The target is a YdeI/OmpD-associated family protein from Oscillospiraceae, or possibly one domain of it: MGKKNPDATDMPIGLMMSLAQHQNAMKTFGRLDDERQKSVIRYVEDSTTGEEAKSRIQNAVQNLDQGNTGFIG

The starting binder is a 124-residue nanobody (VHH): EVQLVESGGGLVRAGGSLRLSCAASLRTLNSINLIMGWFRQDPGKEREFVAAILWSLNLASYPDSVKGRFTISKDNARNAVYLQMNNLKPEDTAVYYCAVSLSLRFASDGFEYWGQGTQVTVSS

Backbone model:
Amino acid sequence: MGKKNPDATDMPIGLMMSLAQHQNAMKTFGRLDDERQKSVIRYVEDSTTGEEAKSRIQNAVQNLDQGNTGFIG
Amino acid sequence: EVQLVESGGGLVRAGGSLRLSCAASLRTLNSINLIMGWFRQDPGKEREFVAAILWSLNLASYPDSVKGRFTISKDNARNAVYLQMNNLKPEDTAVYYCAVSLSLRFASDGFEYWGQGTQVTVSS
């Protein structure tokens, strides 16, 4: 039985690619409820420059890799 | 090795809809880190990202230019992704390519496998 996905959660491509490269970060992110997942996405999207966006992606993925979510408040 | 076969392209009037399909070989696509996506390109221009889905977590990504109009989805049974394109505009005219990333690189642009493309033409 295949999975259907009419409403996949939308995220920045840079976050998706970086998350996919870190297995523990993916596991941590996947265990978050919908609102916490949206908070991680918003944390990255709230950046004002491309450089800030890259820094926030790195920070998010490093923390998620360690099982930490404090960075989103 | 991954082989990708696109279908569903064609000619459509502005405001119309099309659904693209991309079927992929199964043997190398059972990775937890699998990303499948769509890109498009006009002759003489650089390839443009259109949509992607992180297979294991069912997460999608779109640029602002198509957000709200295009939807990527997956079919585990057929090992395929679809791109539903609604409210099409003439500027959506392009060759659309299916692509796969197995996350074998550290670079954010690491799509390793590409289809041969399917033409989408939107007439006014």

Residues are numbered sequentially along each chain, with no antibody numbering scheme. Every structure and every effect on binding described here is computed, and none is measured.

The site on the target runs from a short strand (Thr9 to Met11) into a helical surface that includes Ile13, Met16, Met17, Ala20, Gln21, Met26, Phe29 and Gly30. In the starting model, the binder's CDR2 pairs with the strand and rests leucines against the helical part. CDR1 and CDR3 gather around target Met17 and Ala20, while framework Phe49 touches target Ile13 and framework Lys67 forms a salt bridge with target Asp10.

A script chooses the changes. Each trial is built on and compared with the reference, the best design up to that point, which at first is the starting nanobody.

Trial 1 changes asparagine 58 to glutamate and alanine 60 to isoleucine, both in CDR2. Asn58 only grazes target Ala8 and Thr9, while Ala60 makes backbone hydrogen bonds with the backbone of target Thr9 and Met11. Predicted binding after these changes is about the same, and the reference stays. Ile60 keeps the strand pairing, Glu58 finds no lasting partner, and binder Tyr62 comes off target Asp10. Because the pairing uses main-chain atoms, it can probably accommodate a larger side chain at position 60.

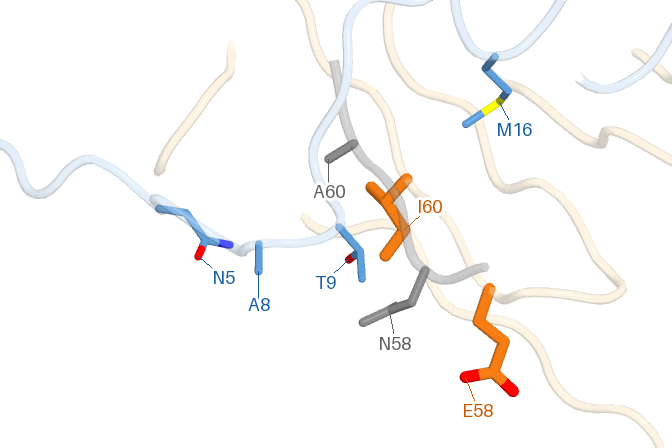
Alanine 60 to isoleucine and asparagine 58 to glutamate near target Asn5, Ala8, Thr9 and Met16, with old side chains in gray, new ones in orange and target residues in blue. The close-ups each come from a single predicted structure, whose polar contacts are dashed; a bond that most other predictions lack is treated as absent in the text.

Trial 2 changes asparagine 58 to aspartate and serine 61 to valine. Asn58 sits at the fringe of the strand, whereas Ser61, also in CDR2, hydrogen bonds to the backbone of target Met11 and Ile13 and lies against Ile13. The computed read on this pair is a large loss in affinity, so neither is kept. The model cannot place the binder with confidence. Valine has no hydroxyl to make serine's hydrogen bonds, which makes it the likelier cause, though Asp58 may contribute.

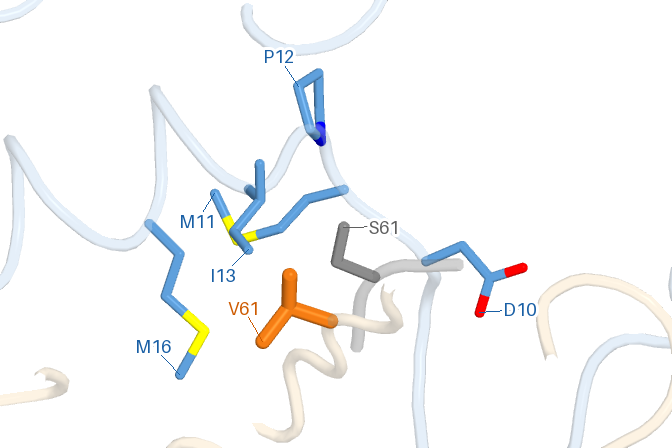
Serine 61 to valine, with target Asp10, Met11, Pro12, Ile13 and Met16.

Trial 3 changes leucine 104 to arginine in CDR3, where the leucine has no consistent contact with the target. In this variant, the binder's predicted hold is stronger, and the design with Arg104 becomes the reference. The arginine only brushes target Gln21, too little to explain the gain. One possibility is that a charged side chain suits this peripheral spot better than a hydrophobic one with nothing on the target to cover.

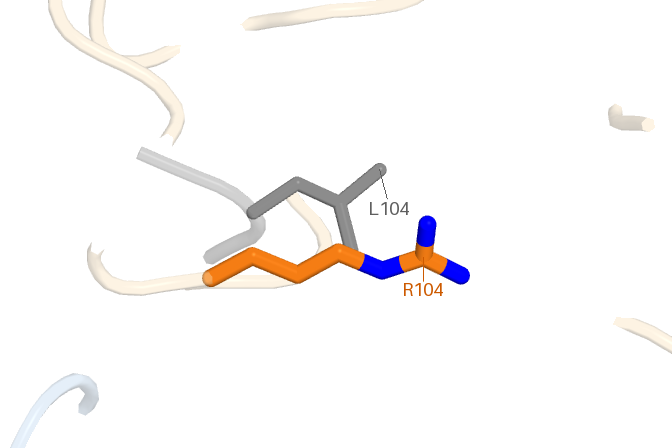
Leucine 104 to arginine, with no target residue close enough to be drawn.

Trial 4 changes leucine 57 to phenylalanine and arginine 104 to tyrosine. Leu57 in CDR2 rests on target Met26 and Gly30, and Arg104 is just within reach of Gln21. Modelled binding after these changes is much weaker, and both are dropped. Phe57 touches the same residues as the leucine, Tyr104 skims target Ala20 and Gln21, and binder Ser103 loses its contact with Ala20. The rigid ring may fit poorly at 57, or the loss may come from giving up the arginine; this trial cannot separate the two.

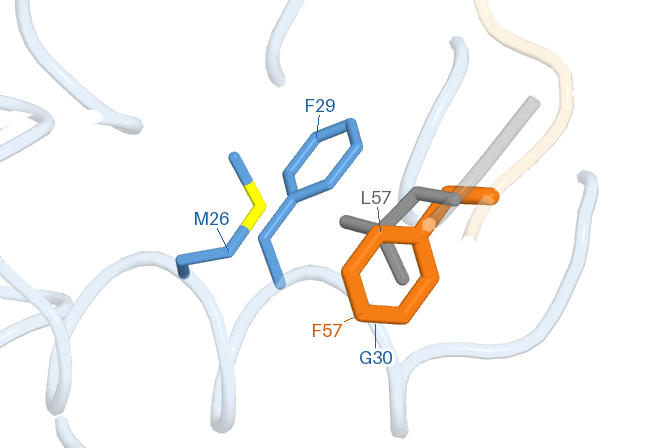
Leucine 57 to phenylalanine, with target Met26, Phe29 and Gly30.

Trial 5 changes alanine 52 to valine in CDR2 and phenylalanine 111 to tyrosine in CDR3. Ala52 lightly touches target Ile13 and Met16, and Phe111 lies against Met17. The predictions point to a loss in affinity, and the reference stands. Val52 remains a marginal contact, and Tyr111 no longer holds Met17. Binder Asn58 gains contacts with target Pro6, Ala8 and Thr9, but in CDR1 Asn33 leaves Ala20 and Ile35 leaves Met16. This suggests a tilt toward the strand at the expense of the helical face, which either the extra bulk at 52 or the hydroxyl at 111 could cause.

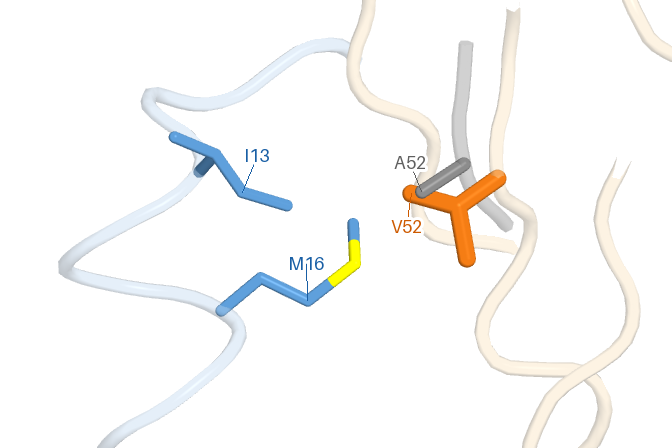
Alanine 52 to valine, with target Ile13 and Met16.

Trial 6 changes leucine 54 to methionine and serine 56 to aspartate, both in CDR2. Leu54 sits against target Met16 and Met26, and Ser56 grazes Met26. The binder's expected hold on the target is essentially unchanged, so the reference stays. Met54 keeps the leucine's partners and also reaches Ala20, while Asp56 makes no regular contact. Binder Asn58 settles against target Ala8 and pairs with the backbone of Thr9. A flexible hydrophobic side chain seems able to stand in for leucine on this methionine-rich patch.

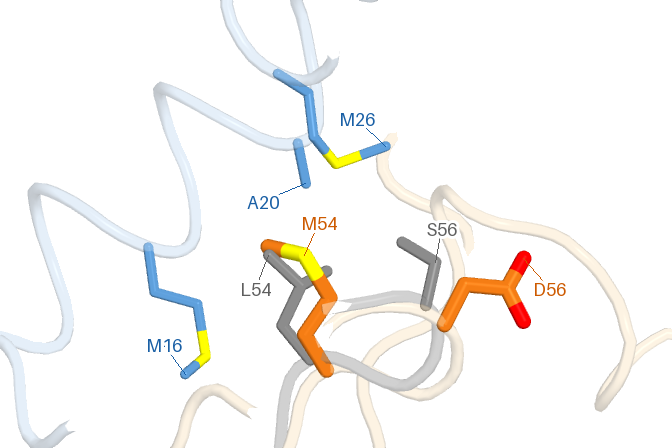
Leucine 54 to methionine and serine 56 to aspartate, with target Met16, Ala20 and Met26.

Trial 7 changes alanine 60 to serine and serine 101 to glycine. In the reference, Ala60 pairs with the backbone of target Met11, and Ser101 in CDR3 lightly touches Met17. Computed binding after these changes is much weaker, and they are discarded. Ser60 keeps the pairing and adds a hydrogen bond to target Asp10, while Gly101 loses touch with the target. Binder Ile32 and Ser61 also gain contacts with target Met26 and Met16, respectively, so the contacts do not account for the loss. Glycine may loosen CDR3, or serine may support the strand less well.

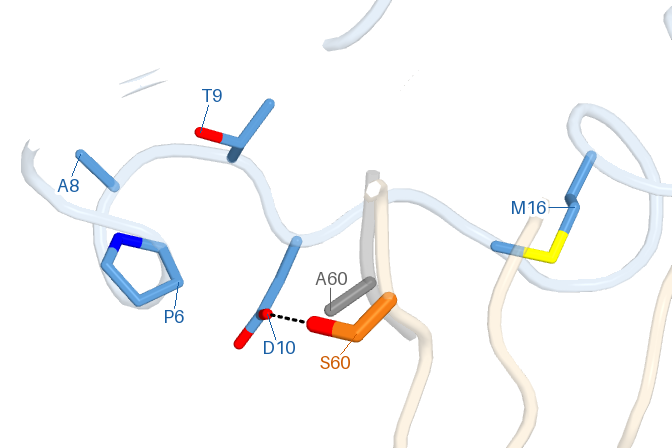
Alanine 60 to serine, with target Pro6, Ala8, Thr9, Asp10 and Met16.

Trial 8 changes asparagine 33 to histidine and leucine 57 to isoleucine. Asn33 in CDR1 lies against target Ala20 and hydrogen bonds to its backbone, while Leu57 covers Met26 and Gly30. The modelled result is a large loss in affinity, so the reference is unchanged. His33 keeps the hydrogen bond but not the packing, and Ile57 reaches Met26 but not Gly30. New contacts from binder Ile32 to target Met26 and binder Leu54 to target Ala20 evidently do not compensate. Histidine may be too bulky at 33, and isoleucine, which branches nearer the backbone, may be the wrong shape at 57.

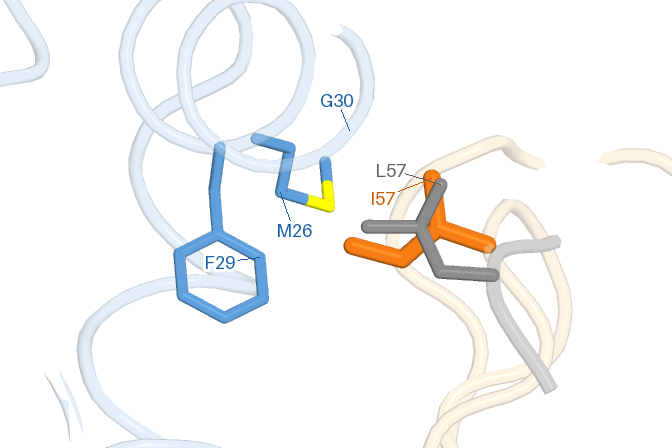
Leucine 57 to isoleucine, with target Met26, Phe29 and Gly30.

Trial 9 changes isoleucine 35 to phenylalanine. This CDR1 residue nestles among target Met16, Met17 and Ala20. In the Phe35 variant, the binder's predicted hold is far weaker, and isoleucine stays. No reliable pose emerges for the complex. Both side chains are hydrophobic, so the likely problem is size and shape: an aromatic ring may not fit where the isoleucine meets the helix.

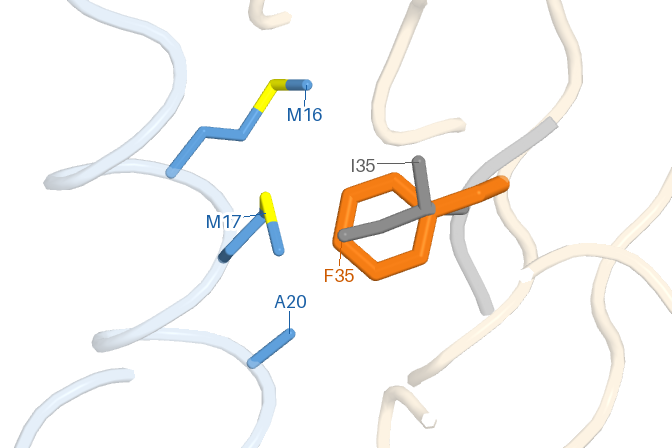
Isoleucine 35 to phenylalanine, with target Met16, Met17 and Ala20.

Trial 10 changes asparagine 33 to glycine and alanine 60 to threonine. Asn33 touches target Ala20 and bonds to its backbone, and Ala60 pairs with Met11. Predicted binding after these changes is stronger, and this design, which still carries Arg104, becomes the reference. Thr60 pairs with both Thr9 and Met11 and leans on Ala8. Gly33 only skims Ala20 and Met26, but neighboring Ile32 now rests on target Met26. Threonine favors strand conformations and glycine may let CDR1 settle closer, though neither can be credited alone. The asparagine's hydrogen bond appears dispensable.

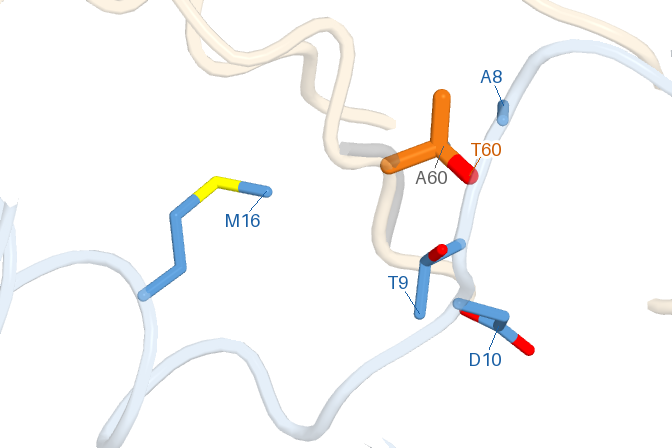
Alanine 60 to threonine, with target Ala8, Thr9, Asp10 and Met16.

Trial 11 changes serine 103 to aspartate in CDR3, where the serine lies against target Ala20 and Gln21. The computed read is a loss in affinity, and serine is retained. Asp103 makes no lasting contact with the target. A carboxylate is costly to pull out of water, and neither Ala20 nor Gln21 offers a positive charge in return, which probably explains why it stays away.

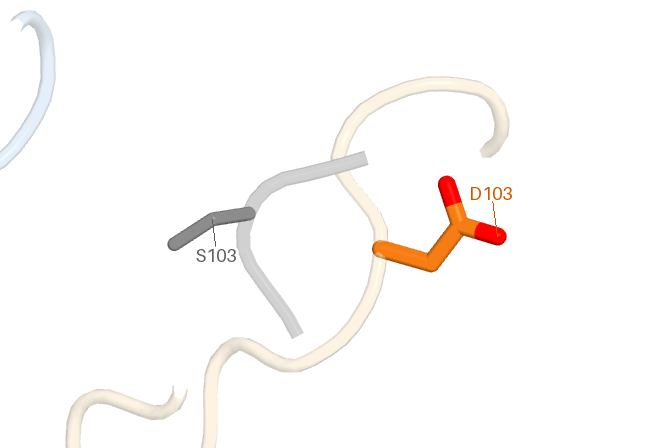
Serine 103 to aspartate, with the old binder laid onto the new pose and no target residue close enough to be drawn.

Trial 12 changes phenylalanine 106 to leucine and aspartate 109 to glycine. Neither CDR3 residue touches the target consistently. In this variant, the binder's modelled hold is about the same, and the changes are not carried forward. Leu106 grazes target Gln21, and Gly109 stays clear. Elsewhere, the backbone of binder Tyr62 gains a hydrogen bond to target Asp10, and Thr60 slips off target Ala8. This stretch of CDR3 probably contributes little to the interface.

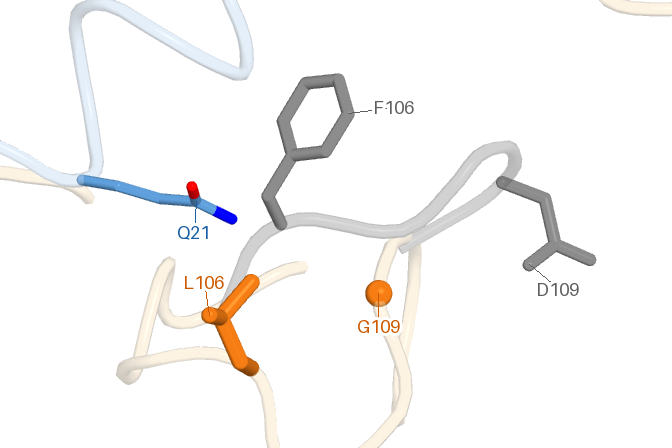
Phenylalanine 106 to leucine and aspartate 109 to glycine near target Gln21, with the old binder laid onto the new pose.

Trial 13 changes glycine 33 to valine. The glycine is in slight contact with target Ala20 and Met26. Expected binding after this change is much weaker, so glycine stays. Val33 finds no stable contact, and binder Ile32, Thr60 and Ser103 come away from target Met26, Ala8 and Ala20, respectively. Losses across all the CDRs suggest that the whole binder shifts. Valine may crowd the helix or resist a backbone conformation that glycine and asparagine adopt more easily.

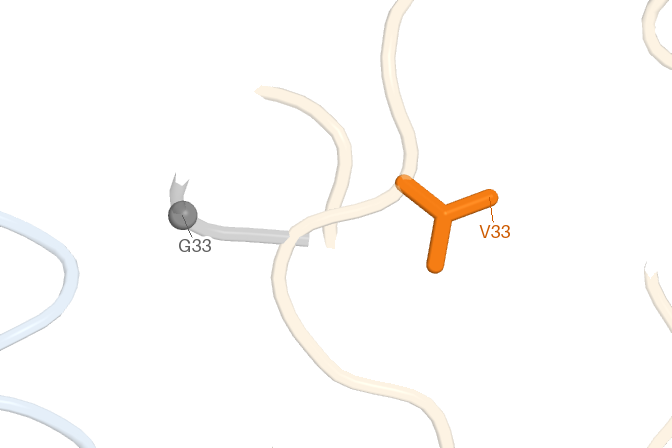
Glycine 33 to valine, with the old binder laid onto the new pose and no target residue close enough to be drawn.

Trial 14 changes isoleucine 32 to phenylalanine and alanine 52 to tyrosine. Ile32 in CDR1 rests on target Gln23 and Met26, and Ala52 just reaches Ile13 and Met16. The prediction for this pair is a large loss in affinity, and both are dropped. The model finds no convincing placement for the binder. Tyr52 is a plausible cause, since the variant with valine there also fared worse, but neither change at 52 is tested alone and Phe32 may share the blame.

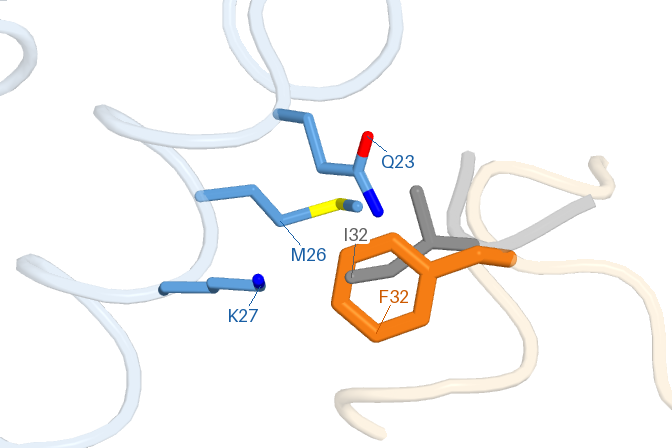
Isoleucine 32 to phenylalanine, with target Gln23, Met26 and Lys27.

Trial 15 changes isoleucine 32 to proline and alanine 107 to proline. Ile32 contacts target Gln23 and Met26, and Ala107 in CDR3 brushes Gln21. The binder's computed hold on the target is about the same, and the reference stays. Pro32 keeps Gln23 but gives up Met26, Pro107 makes no regular contact, and Thr60 leaves target Ala8. Both loops seem to tolerate proline at these points, and the lost contacts appear to matter little.

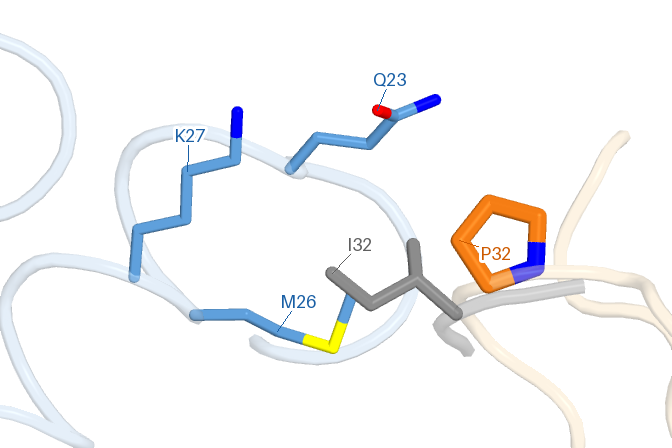
Isoleucine 32 to proline, with target Gln23, Met26 and Lys27.

Trial 16 changes isoleucine 32 to leucine, again replacing the side chain that rests on target Gln23 and Met26. Predicted binding after this change is about the same, so isoleucine is kept. Leu32 holds the same partners and extends to Lys27, while Thr60 again loses target Ala8. Position 32 probably lies on a forgiving rim where several nonaromatic side chains serve about equally well.

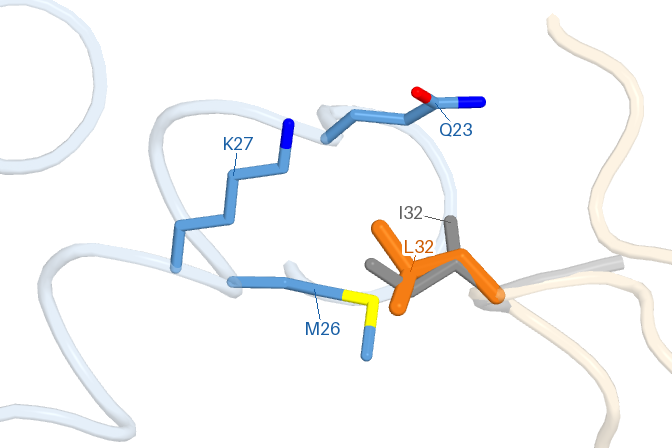
Isoleucine 32 to leucine, with target Gln23, Met26 and Lys27.

The best design overall comes from trial 10 and combines leucine 104 to arginine, asparagine 33 to glycine and alanine 60 to threonine. It is predicted to bind far better than the starting nanobody, with moderate confidence in the modelled interface.

Its sequence is: EVQLVESGGGLVRAGGSLRLSCAASLRTLNSIGLIMGWFRQDPGKEREFVAAILWSLNLTSYPDSVKGRFTISKDNARNAVYLQMNNLKPEDTAVYYCAVSLSRRFASDGFEYWGQGTQVTVSS

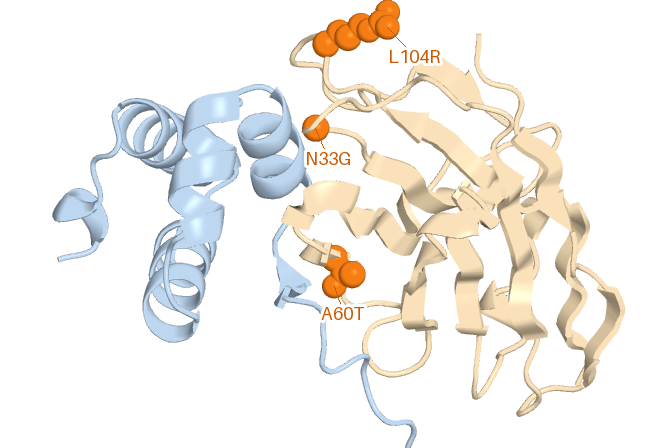
The whole final complex, with the target in pale blue, the binder in pale orange and the side chains that differ from the start as orange spheres.

Along the target's strand, the predictions favor a binder that pairs its backbone with Thr9 and Met11 through position 60, where threonine appears in the best design, and that keeps a small hydroxyl at 61 for the backbone of Met11 and Ile13. Binder Phe49, Leu59 and Lys67 also contact this end of the site, though no trial tests them.

On the helical face, they favor closely fitting hydrophobic side chains: isoleucine at binder position 35 against target Met16, Met17 and Ala20, leucine or methionine at 54, leucine at 57 over target Met26 and Gly30, and phenylalanine at 111 on target Met17. Small residues are preferred between these, with glycine at 33, alanine at 52 and serine at 103. At the rim, arginine is favored at 104, while 32, 106, 107 and 109 allow some variation.

The clearest things to avoid, each tested alone, are phenylalanine at 35, valine at 33 and aspartate at 103. Paired changes also argue, less firmly, against removing the hydroxyl at 61, enlarging 52 or reshaping 57. Added contacts do not reliably improve predicted binding here, and preserving the fit on both the strand and the helical face appears to matter more.